# Editing a nanobody against an LprI family protein

The target is a lysozyme inhibitor LprI family protein from Burkholderiales, possibly a single domain of it.

Target sequence: MRCTLLALATVSIVTLSHAKVDCKKAMTTLDINACAQADFEVVEKKLNDTYRRVMKSLSKPDEGLAYAEIKKGLIEAQRAWVVFRQKDCDAYYTLHASGTIRTVMYIGCMQNHAEQRIKALEEYAL

Starting nanobody (VHH) sequence: DVQLVESGGGLVQPGGSLRLSCAASESSFWRFVLAWYRQGPGEQRELVAVIRSLGTTNYADSVKGRFTISRDNAKNMVYLLMSNLRPEDTAVYYCNRFDDDPWGQGTQVTVSS

Modelled complex:
């Protein structure tokens, strides 16, 4: 019996390389977009660290079945949340498709979801 | 959608101060890049101050040291504190999600003796 492989639709966030971008002085659209991406990457790292910490706290064999069931539920919730965030922000990007700032708005959407998710995951920290 | 409403403009003497306010209609908006722009008579709109999602601020050289952008996420407000105002600061000032259509009506700042 084979588990259905989820397509790894992405995983590689393409990091824009920006020669000589100083985010303490960013004032052009190109530089602000690059710095917004860097800000998002900081928050995304915090999200992933929070998720790993919560999962580790639920992997100890102290209450057995209860922790295993919570851990299973959070794994499924996190997978569903990743798909939800992507689709929600894709729709948000489409809403602003005629605007000149749609890239920063997409990045902001992704980051806002991540910040909310961090808060939610911290409620499970033991 | 999110609405941004500017206020706090007025007539002020050179060397004076004003605090502009920008009210947002939706609280989740505060995690985005926010900015103040200005447009003088016959000029293109220019970026004067920006605040990014993690709180880092940047300023145009023409206003650095005189203007301060800040925000209050609990009140859904963005501010521009303008000090030591000069006649060349006369413009309509706009708050925006970093060059996003549509623009608000803005708030007029006039610096004259």
């Amino acid at each position: 019996m084979r588990c259905t492989l989820l397509a790894l639709a992405t995983v590689s966030i393409v990091t824009l390389s920006h020669a000589k971008v100083d985010c303490k002085k960013a004032m052009t659209t190109l530089d602000i977009n690059a710095c917004a991406q860097a800000d998002f990457e900081v928050v995304e790292k915090k999200l992933n660290d929070t998720y790993r910490r919560v999962m580790k706290s639920l992997s100890k064999p102290d209450e057995g079945l209860a922790y295993a069931e919570i851990k299973k539920g959070l794994i499924e919730a996190q997978r569903a949340w990743v798909v939800f965030r992507q689709k929600d922000c894709d729709a948000y990007y489409t809403l602003h498709a005629s605007g000149t700032i749609r890239t920063v708005m997409y990045i902001g959407c992704m980051q806002n979801h991540a910040e909310q998710r961090i808060k939610a995951l911290e409620e499970y920290a033991l | 959608d999110v609405q941004l409403v500017e206020s706090g403009g007025g007539l002020v003497q050179p060397g004076g101060s004003l605090r502009l306010s920008c009210a947002a209609s939706e609280s989740s908006f505060w995690r985005f890049v926010l900015a103040w722009y200005r447009q003088g008579p016959g000029e293109q709109r220019e970026l004067v101050a920006v605040i990014r999602s993690l709180g880092t601020t940047n300023y145009a050289d023409s206003v650095k040291g005189r203007f301060t952008i800040s925000r209050d996420n609990a009140k859904n407000m963005v501010y521009l504190l303008m000090s030591n105002l000069r006649p060349e600061d006369t413009a309509v000032y706009y708050c925006n999600r970093f060059d996003d259509d549509p623009w608000g009506q803005g708030t007029q700042v006039t610096v004259s003796s």

The site is mostly helical. It includes the target's Ile32, Cys35, Asp39 and Val42 on one side, Val104, Met105, Asn112 and Glu115 on the other, and a loop from Cys23 to Met27. Numbering is sequential along each chain and follows no antibody scheme.

All structures and effects described here are computed, not measured. Each candidate edits the nanobody and is compared with the reference, the best design so far.

## 1. Tyrosine in place of Phe98

Phe98, in CDR3, rests against the target's Thr29, Ile32 and Val104. With tyrosine there, computed binding goes down. No reliable pose emerges, though the added hydroxyl may suit this largely nonpolar patch poorly.

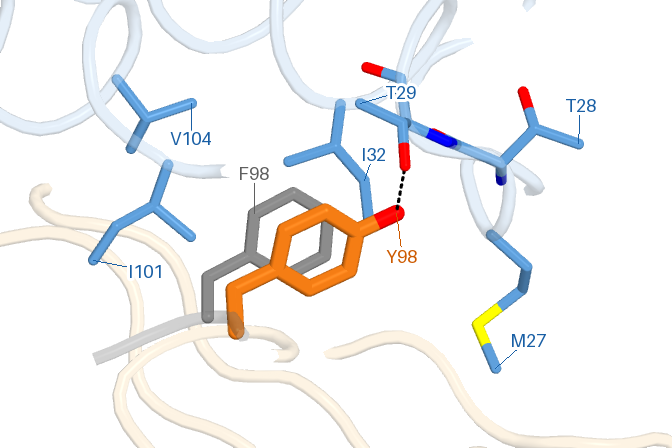
Tyrosine in place of Phe98 near the target's Thr29, Ile32 and Val104, with the old side chain gray, the new one orange and target residues blue. Dashes in these pictures mark polar contacts in a single prediction; a bond that most other predictions lack is treated as absent in the text.

## 2. Tyrosine in place of Phe32

In CDR1, Phe32 lies against the target's Gly108. The edit is expected to enhance affinity, and this candidate becomes the reference. Tyr32 keeps that contact and also reaches the target's Met105. Glycine leaves room for a ring, and the longer side chain probably covers this surface more fully.

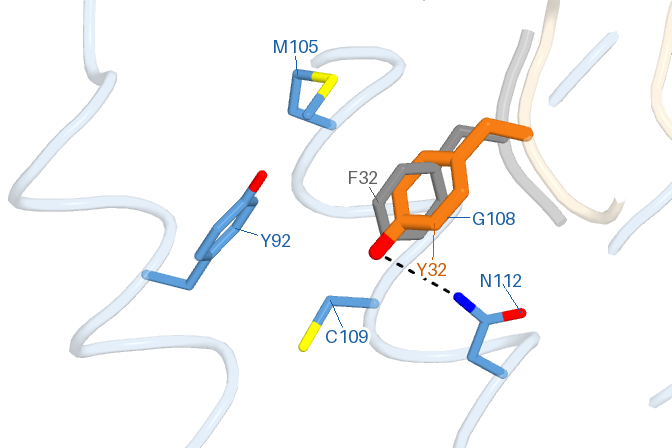
Tyrosine in place of Phe32, with the target's Met105 and Gly108.

## 3. Asparagine in place of Arg97

Arg97, in CDR3, leans on the target's Met105. This candidate is predicted to bind far more weakly. Its placement is uncertain, but short, polar asparagine may be unable to replace arginine's long chain.

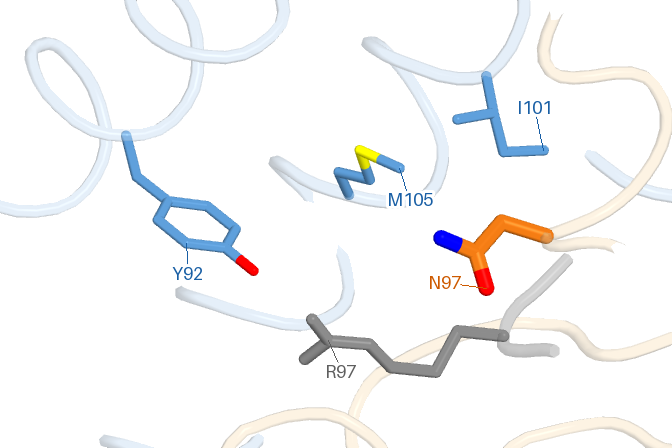
Asparagine in place of Arg97, with the target's Tyr92 and Met105.

## 4. Serine in place of Leu54

Leu54, in CDR2, contacts the target's Asp39, Val42 and Val43. Serine is predicted to destabilize the complex greatly. The model finds no dependable pose; lost nonpolar cover over the valines is a plausible cause.

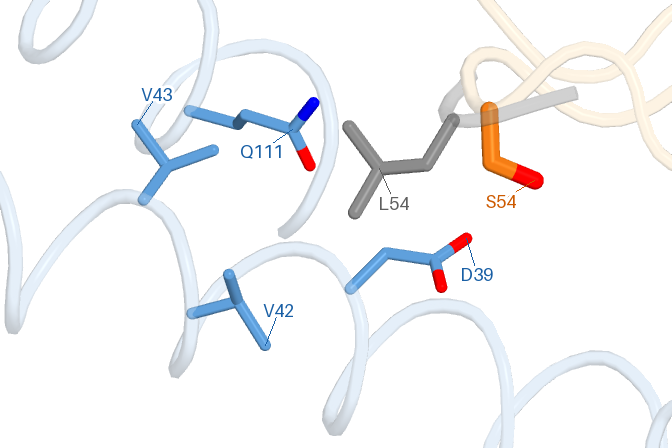
Serine in place of Leu54, beside the target's Asp39, Val42 and Val43.

## 5. Proline in place of Phe98

This edit removes the ring lying on the target's Thr29, Ile32 and Val104. Computed binding falls sharply. The pose is unresolved, but proline offers less surface and restricts the backbone, possibly distorting CDR3.

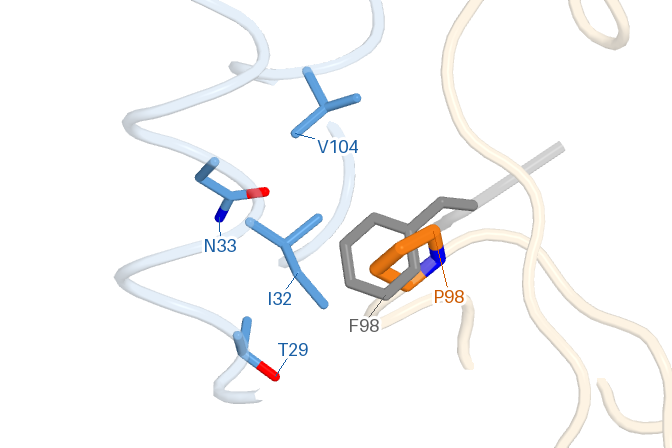
Proline in place of Phe98, near the target's Thr29, Ile32 and Val104.

## 6. Threonine in place of Val33

Val33, in CDR1, meets the target's Val104. Threonine is expected to reduce affinity. It only grazes the target's Ile32 and Val104. The two side chains are similar in shape, so exchanging a methyl for a hydroxyl in nonpolar surroundings is the likely cost.

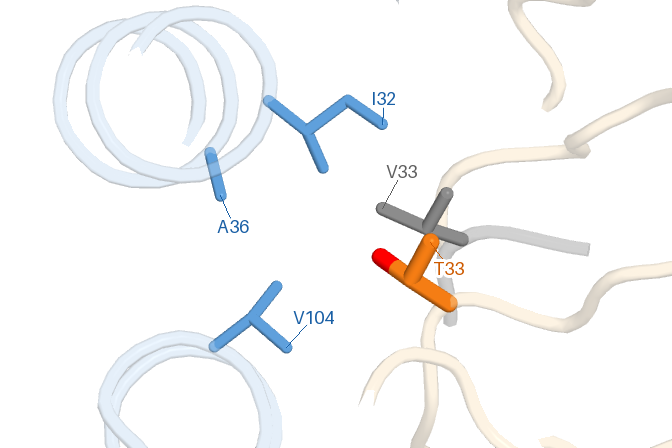
Threonine in place of Val33, with the target's Ile32 and Val104.

## 7. Tryptophan in place of Tyr59

Tyr59, in CDR2, just brushes the target's Met27. Computed binding is essentially unchanged, and the reference stays. Tryptophan makes the same faint contact, suggesting that this position is peripheral.

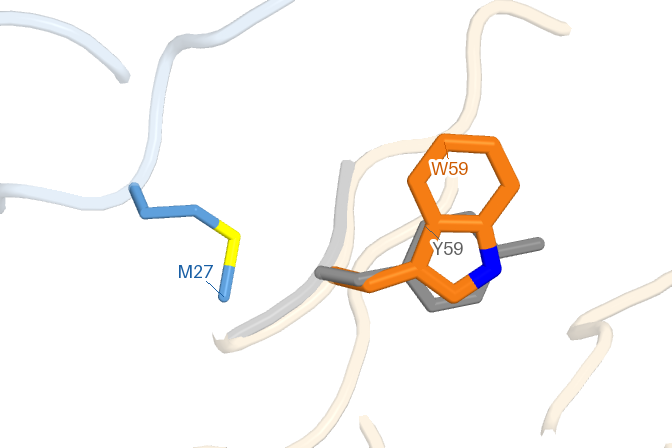
Tryptophan in place of Tyr59, near the target's Met27.

## 8. Isoleucine in place of Arg97

Here a branched, nonpolar side chain replaces the arginine lying on the target's Met105. The edit is expected to hurt badly. Ile97 still touches Met105, and the nanobody's Asp99 gains a backbone hydrogen bond to the target's Arg102, so the contacts do not explain the drop. Arginine's reach or charge may matter.

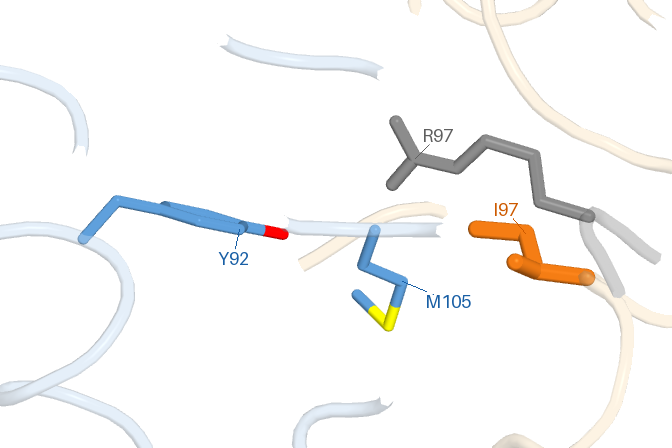
Isoleucine in place of Arg97, with the target's Tyr92 and Met105.

## 9. Histidine in place of Asn58

Asn58, in CDR2, hydrogen-bonds to the backbone of the target's Cys23 and Ala26 and lies along Lys25 through Met27. Histidine is predicted to weaken binding severely. No convincing pose results; a ring may be too bulky this close to the target's loop.

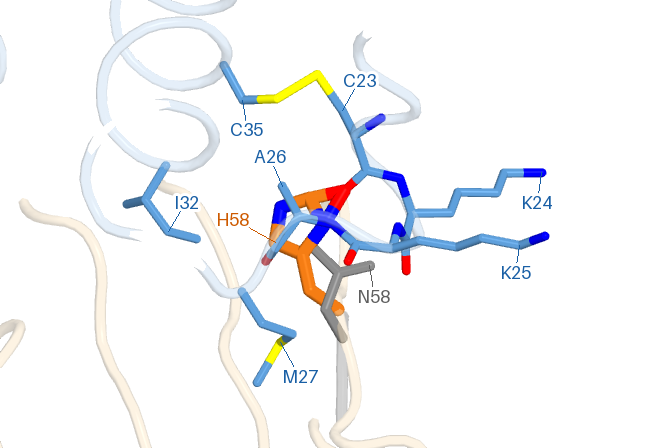
Histidine in place of Asn58, beside the target's loop from Cys23 to Met27.

## 10. Phenylalanine in place of Arg52, serine in place of Asn58

Arg52, in CDR2, forms a salt bridge with the target's Asp39, hydrogen-bonds to the Cys23 backbone and touches Cys35. Asn58 holds the target's loop. The pair is predicted to stabilize the complex, and both edits enter the reference.

Phe52 settles against the target's Ala26, Ile32 and Cys35, while Ser58 retains the hydrogen bond to the Ala26 backbone. The target's Asp39 now hydrogen-bonds with the nanobody's Ser53 and the backbone of Leu54. Nonpolar packing and these new bonds may outweigh the lost salt bridge, but neither edit can be credited alone.

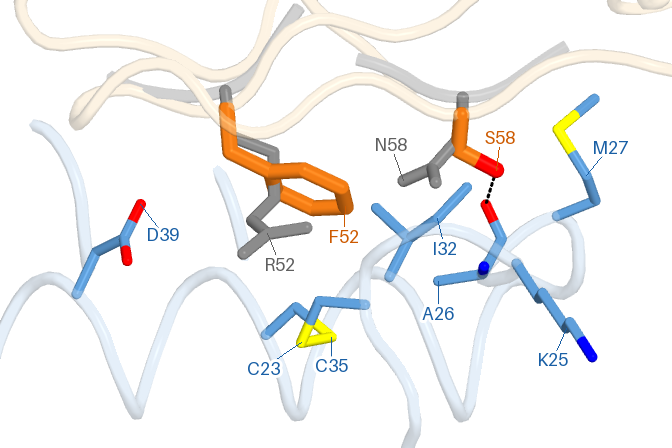
Phenylalanine in place of Arg52 and serine in place of Asn58, with the target's Ala26, Ile32, Cys35 and Asp39.

## 11. Serine in place of Thr56, histidine in place of Arg97

Thr56, in CDR2, touches the target's Cys23 and Lys24, and Arg97 touches Met105. Together the edits are expected to reduce affinity. Ser56 has no lasting contact, and His97 only skims the target's Ile101 and Met105. Either shortened side chain could be responsible.

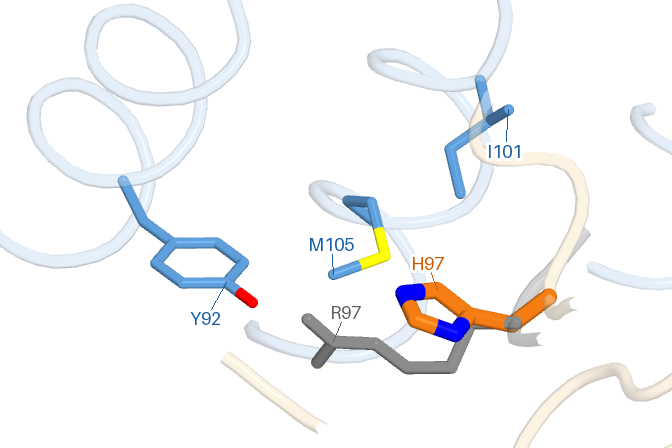
Histidine in place of Arg97, with the target's Tyr92, Ile101 and Met105.

## 12. Alanine in place of Ser53

Ser53, in CDR2, hydrogen-bonds to the target's Asp39 and Gln111. Alanine leaves predicted affinity about level, so serine stays. Those bonds disappear, while the nanobody's Ser58 gains contact with the target's Lys25 and Arg97 bonds to the target's Tyr92. These gains may compensate, or the lost bonds may be worth little more than bonds to water.

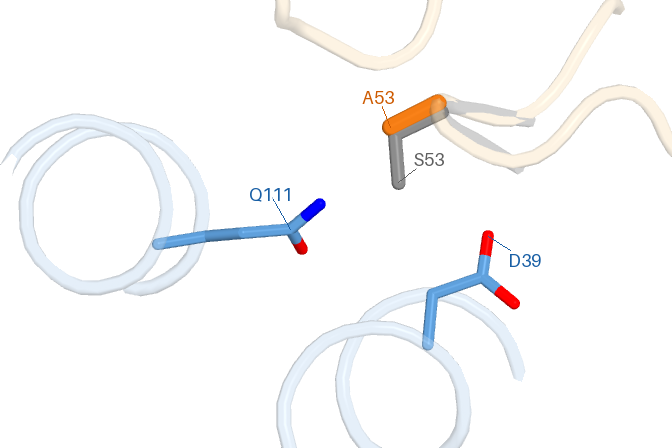
Alanine in place of Ser53, with the target's Asp39 and Gln111.

## 13. Serine in place of Arg31

Arg31, in CDR1, hydrogen-bonds to the target's Asn112 and forms a salt bridge with Glu115. This candidate is predicted to bind more tightly and becomes the reference. Ser31 hydrogen-bonds to both residues and stays snug against Asn112. It probably satisfies these partners without the cost of immobilizing a long, flexible side chain.

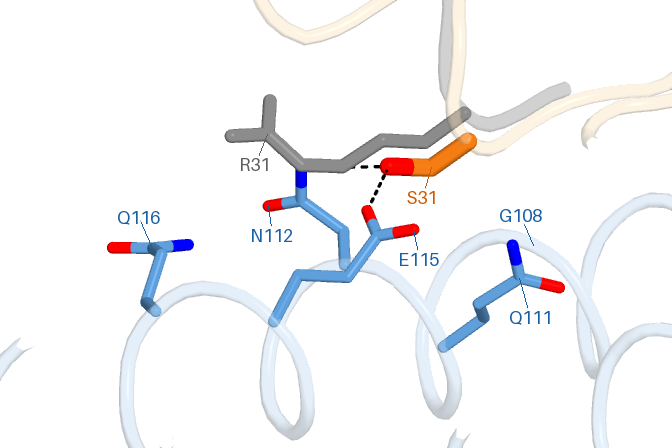
Serine in place of Arg31, with the target's Asn112 and Glu115.

## 14. Glutamate in place of Leu54, tyrosine in place of Ser58

Leu54 lies on the target's Asp39 and Val42. Ser58 follows the target's Lys24 through Ala26, bonding to the Ala26 backbone. Computed binding goes down steeply. No trustworthy pose is found. Glutamate could repel Asp39 and tyrosine could crowd the loop, but their effects cannot be separated.

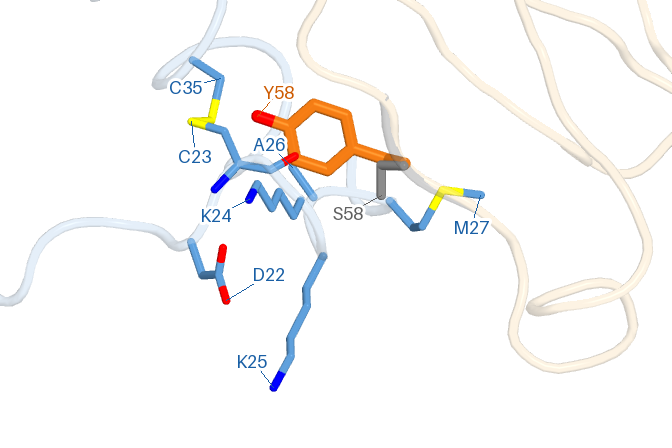
Tyrosine in place of Ser58, laid onto the earlier design's pose beside the target's Lys24, Lys25 and Ala26.

## 15. Alanine in place of Ser58, asparagine in place of Tyr59

Ser58 bonds to the backbone of the target's Ala26, while Tyr59 has only glancing contact with Met27. The pair is expected to hurt. The nanobody adopts a different pose, with Ala58 against the target's Ile101 and Val104 and Asn59 faintly touching Ile101. Losing the hydroxyl at 58 may release the loop, though the second edit could contribute.

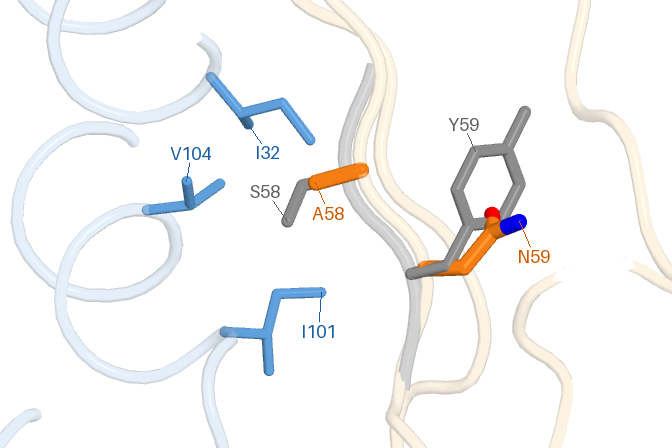
Alanine in place of Ser58 and asparagine in place of Tyr59 near the target's Ile101 and Val104, with the old binder laid onto the new pose.

## 16. Arginine in place of Ser53

Ser53 bonds to the target's Gln111 and, through both backbone and side chain, to Asp39. Arginine is expected to reduce affinity substantially. It keeps the backbone bond, rests on Gln111 and gains a salt bridge with the target's Glu115. Since alanine is tolerated, bulk or charge is a likelier problem than the missing hydroxyl.

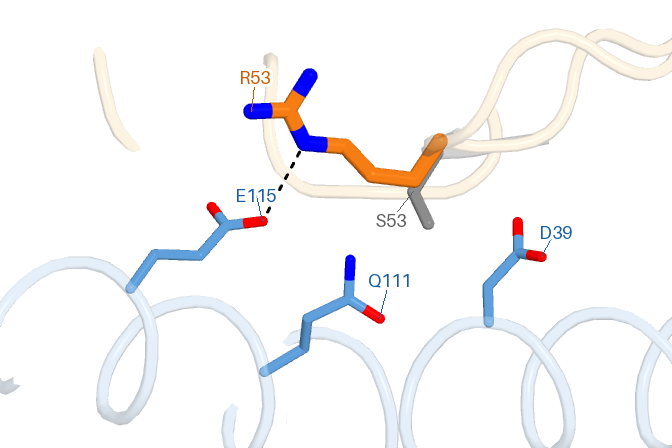
Arginine in place of Ser53, with the target's Asp39, Gln111 and Glu115.

## 17. Tryptophan in place of Leu54

Leu54 covers the target's Asp39 and Val42, and its backbone bonds to Asp39. This candidate is predicted to bind much more weakly. Trp54 lies against the target's Cys35 and Asp39, giving up both Val42 and the backbone bond. With serine also disfavored, the position seems to need nonpolar character at about leucine's size.

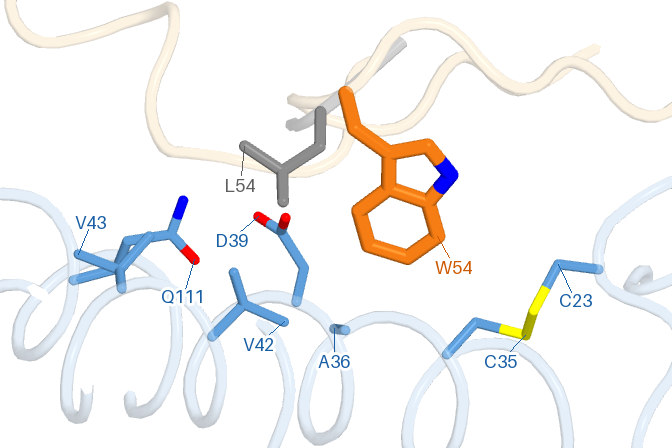
Tryptophan in place of Leu54, with the target's Cys35, Asp39 and Val42.

## 18. Isoleucine in place of Ser31

Ser31 hydrogen-bonds to the target's Asn112 and Glu115. Isoleucine is predicted to destabilize the complex. It still touches Asn112 but makes neither bond, which suggests that this spot favors a compact polar group.

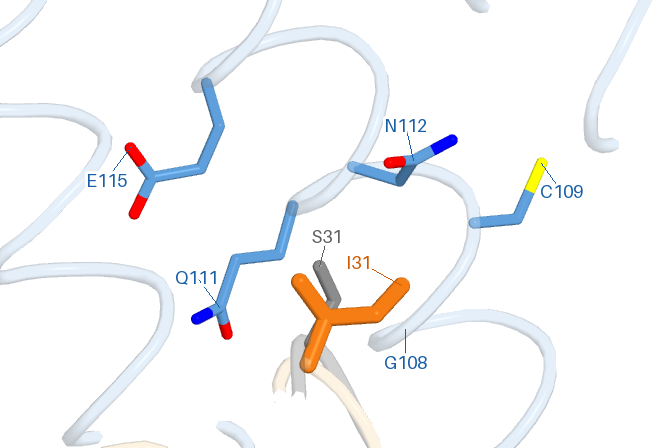
Isoleucine in place of Ser31, with the target's Asn112 and Glu115.

## 19. Histidine in place of Phe52, alanine in place of Phe98

Phe52 contacts the target's Ala26, Ile32 and Cys35; Phe98 contacts Thr29, Ile32 and Val104. Computed binding drops heavily. His52 loses Ala26, Ala98 scarcely reaches Val104, and the nanobody's Ser53 loses its backbone bond to the target's Asp39. Thinner nonpolar packing around Ile32 is the likely cause, with each edit's share unknown.

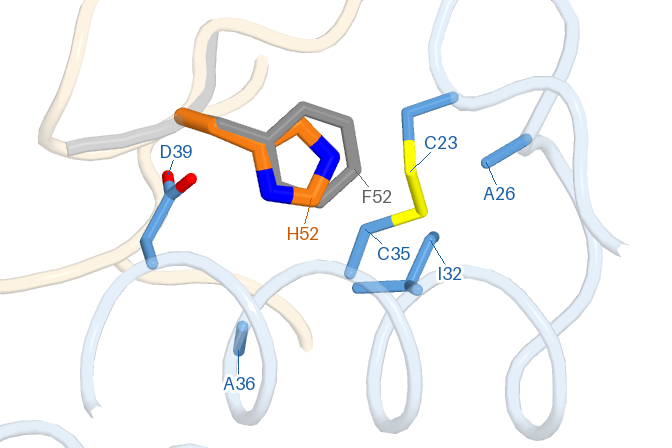
Histidine in place of Phe52, with the target's Ala26, Ile32 and Cys35.

## The best design

Candidate 13 is the best overall, carrying Ser31, Tyr32, Phe52 and Ser58. Its interface is confidently modelled, and it is predicted to bind far more tightly than the starting nanobody.

Final sequence: DVQLVESGGGLVQPGGSLRLSCAASESSFWSYVLAWYRQGPGEQRELVAVIFSLGTTSYADSVKGRFTISRDNAKNMVYLLMSNLRPEDTAVYYCNRFDDDPWGQGTQVTVSS

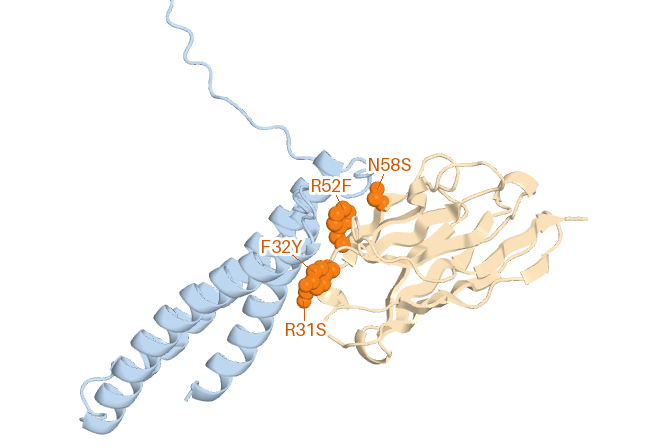
The whole final complex, with the target pale blue, the nanobody pale orange and side chains that differ from the start as orange spheres.

## What this target wants from a binder

The predictions favor a nonpolar center, with the nanobody's Phe52, Phe98 and Val33 covering the target's Ile32, Cys35 and Val104. Leucine suits position 54, over the target's Val42. Tyrosine at 32 and arginine at 97 are favored against the target's Met105.

Around that center, the predictions favor small side chains. Serine at 31 bonds to the target's Asn112 and Glu115. Serine at 58, favored together with Phe52, holds the target's Ala26 backbone. Position 53 accepts serine or alanine, and peripheral position 59 accepts tyrosine or tryptophan.

The edits to avoid, by these predictions, are added hydroxyls at 33 or 98, proline at 98, shorter residues at 97, much smaller or larger ones at 54, isoleucine at 31, and bulk at 53 or 58. A salt bridge is no guarantee of better computed binding here: designs with arginine at 31, 52 or 53 each form one, yet trail counterparts without it.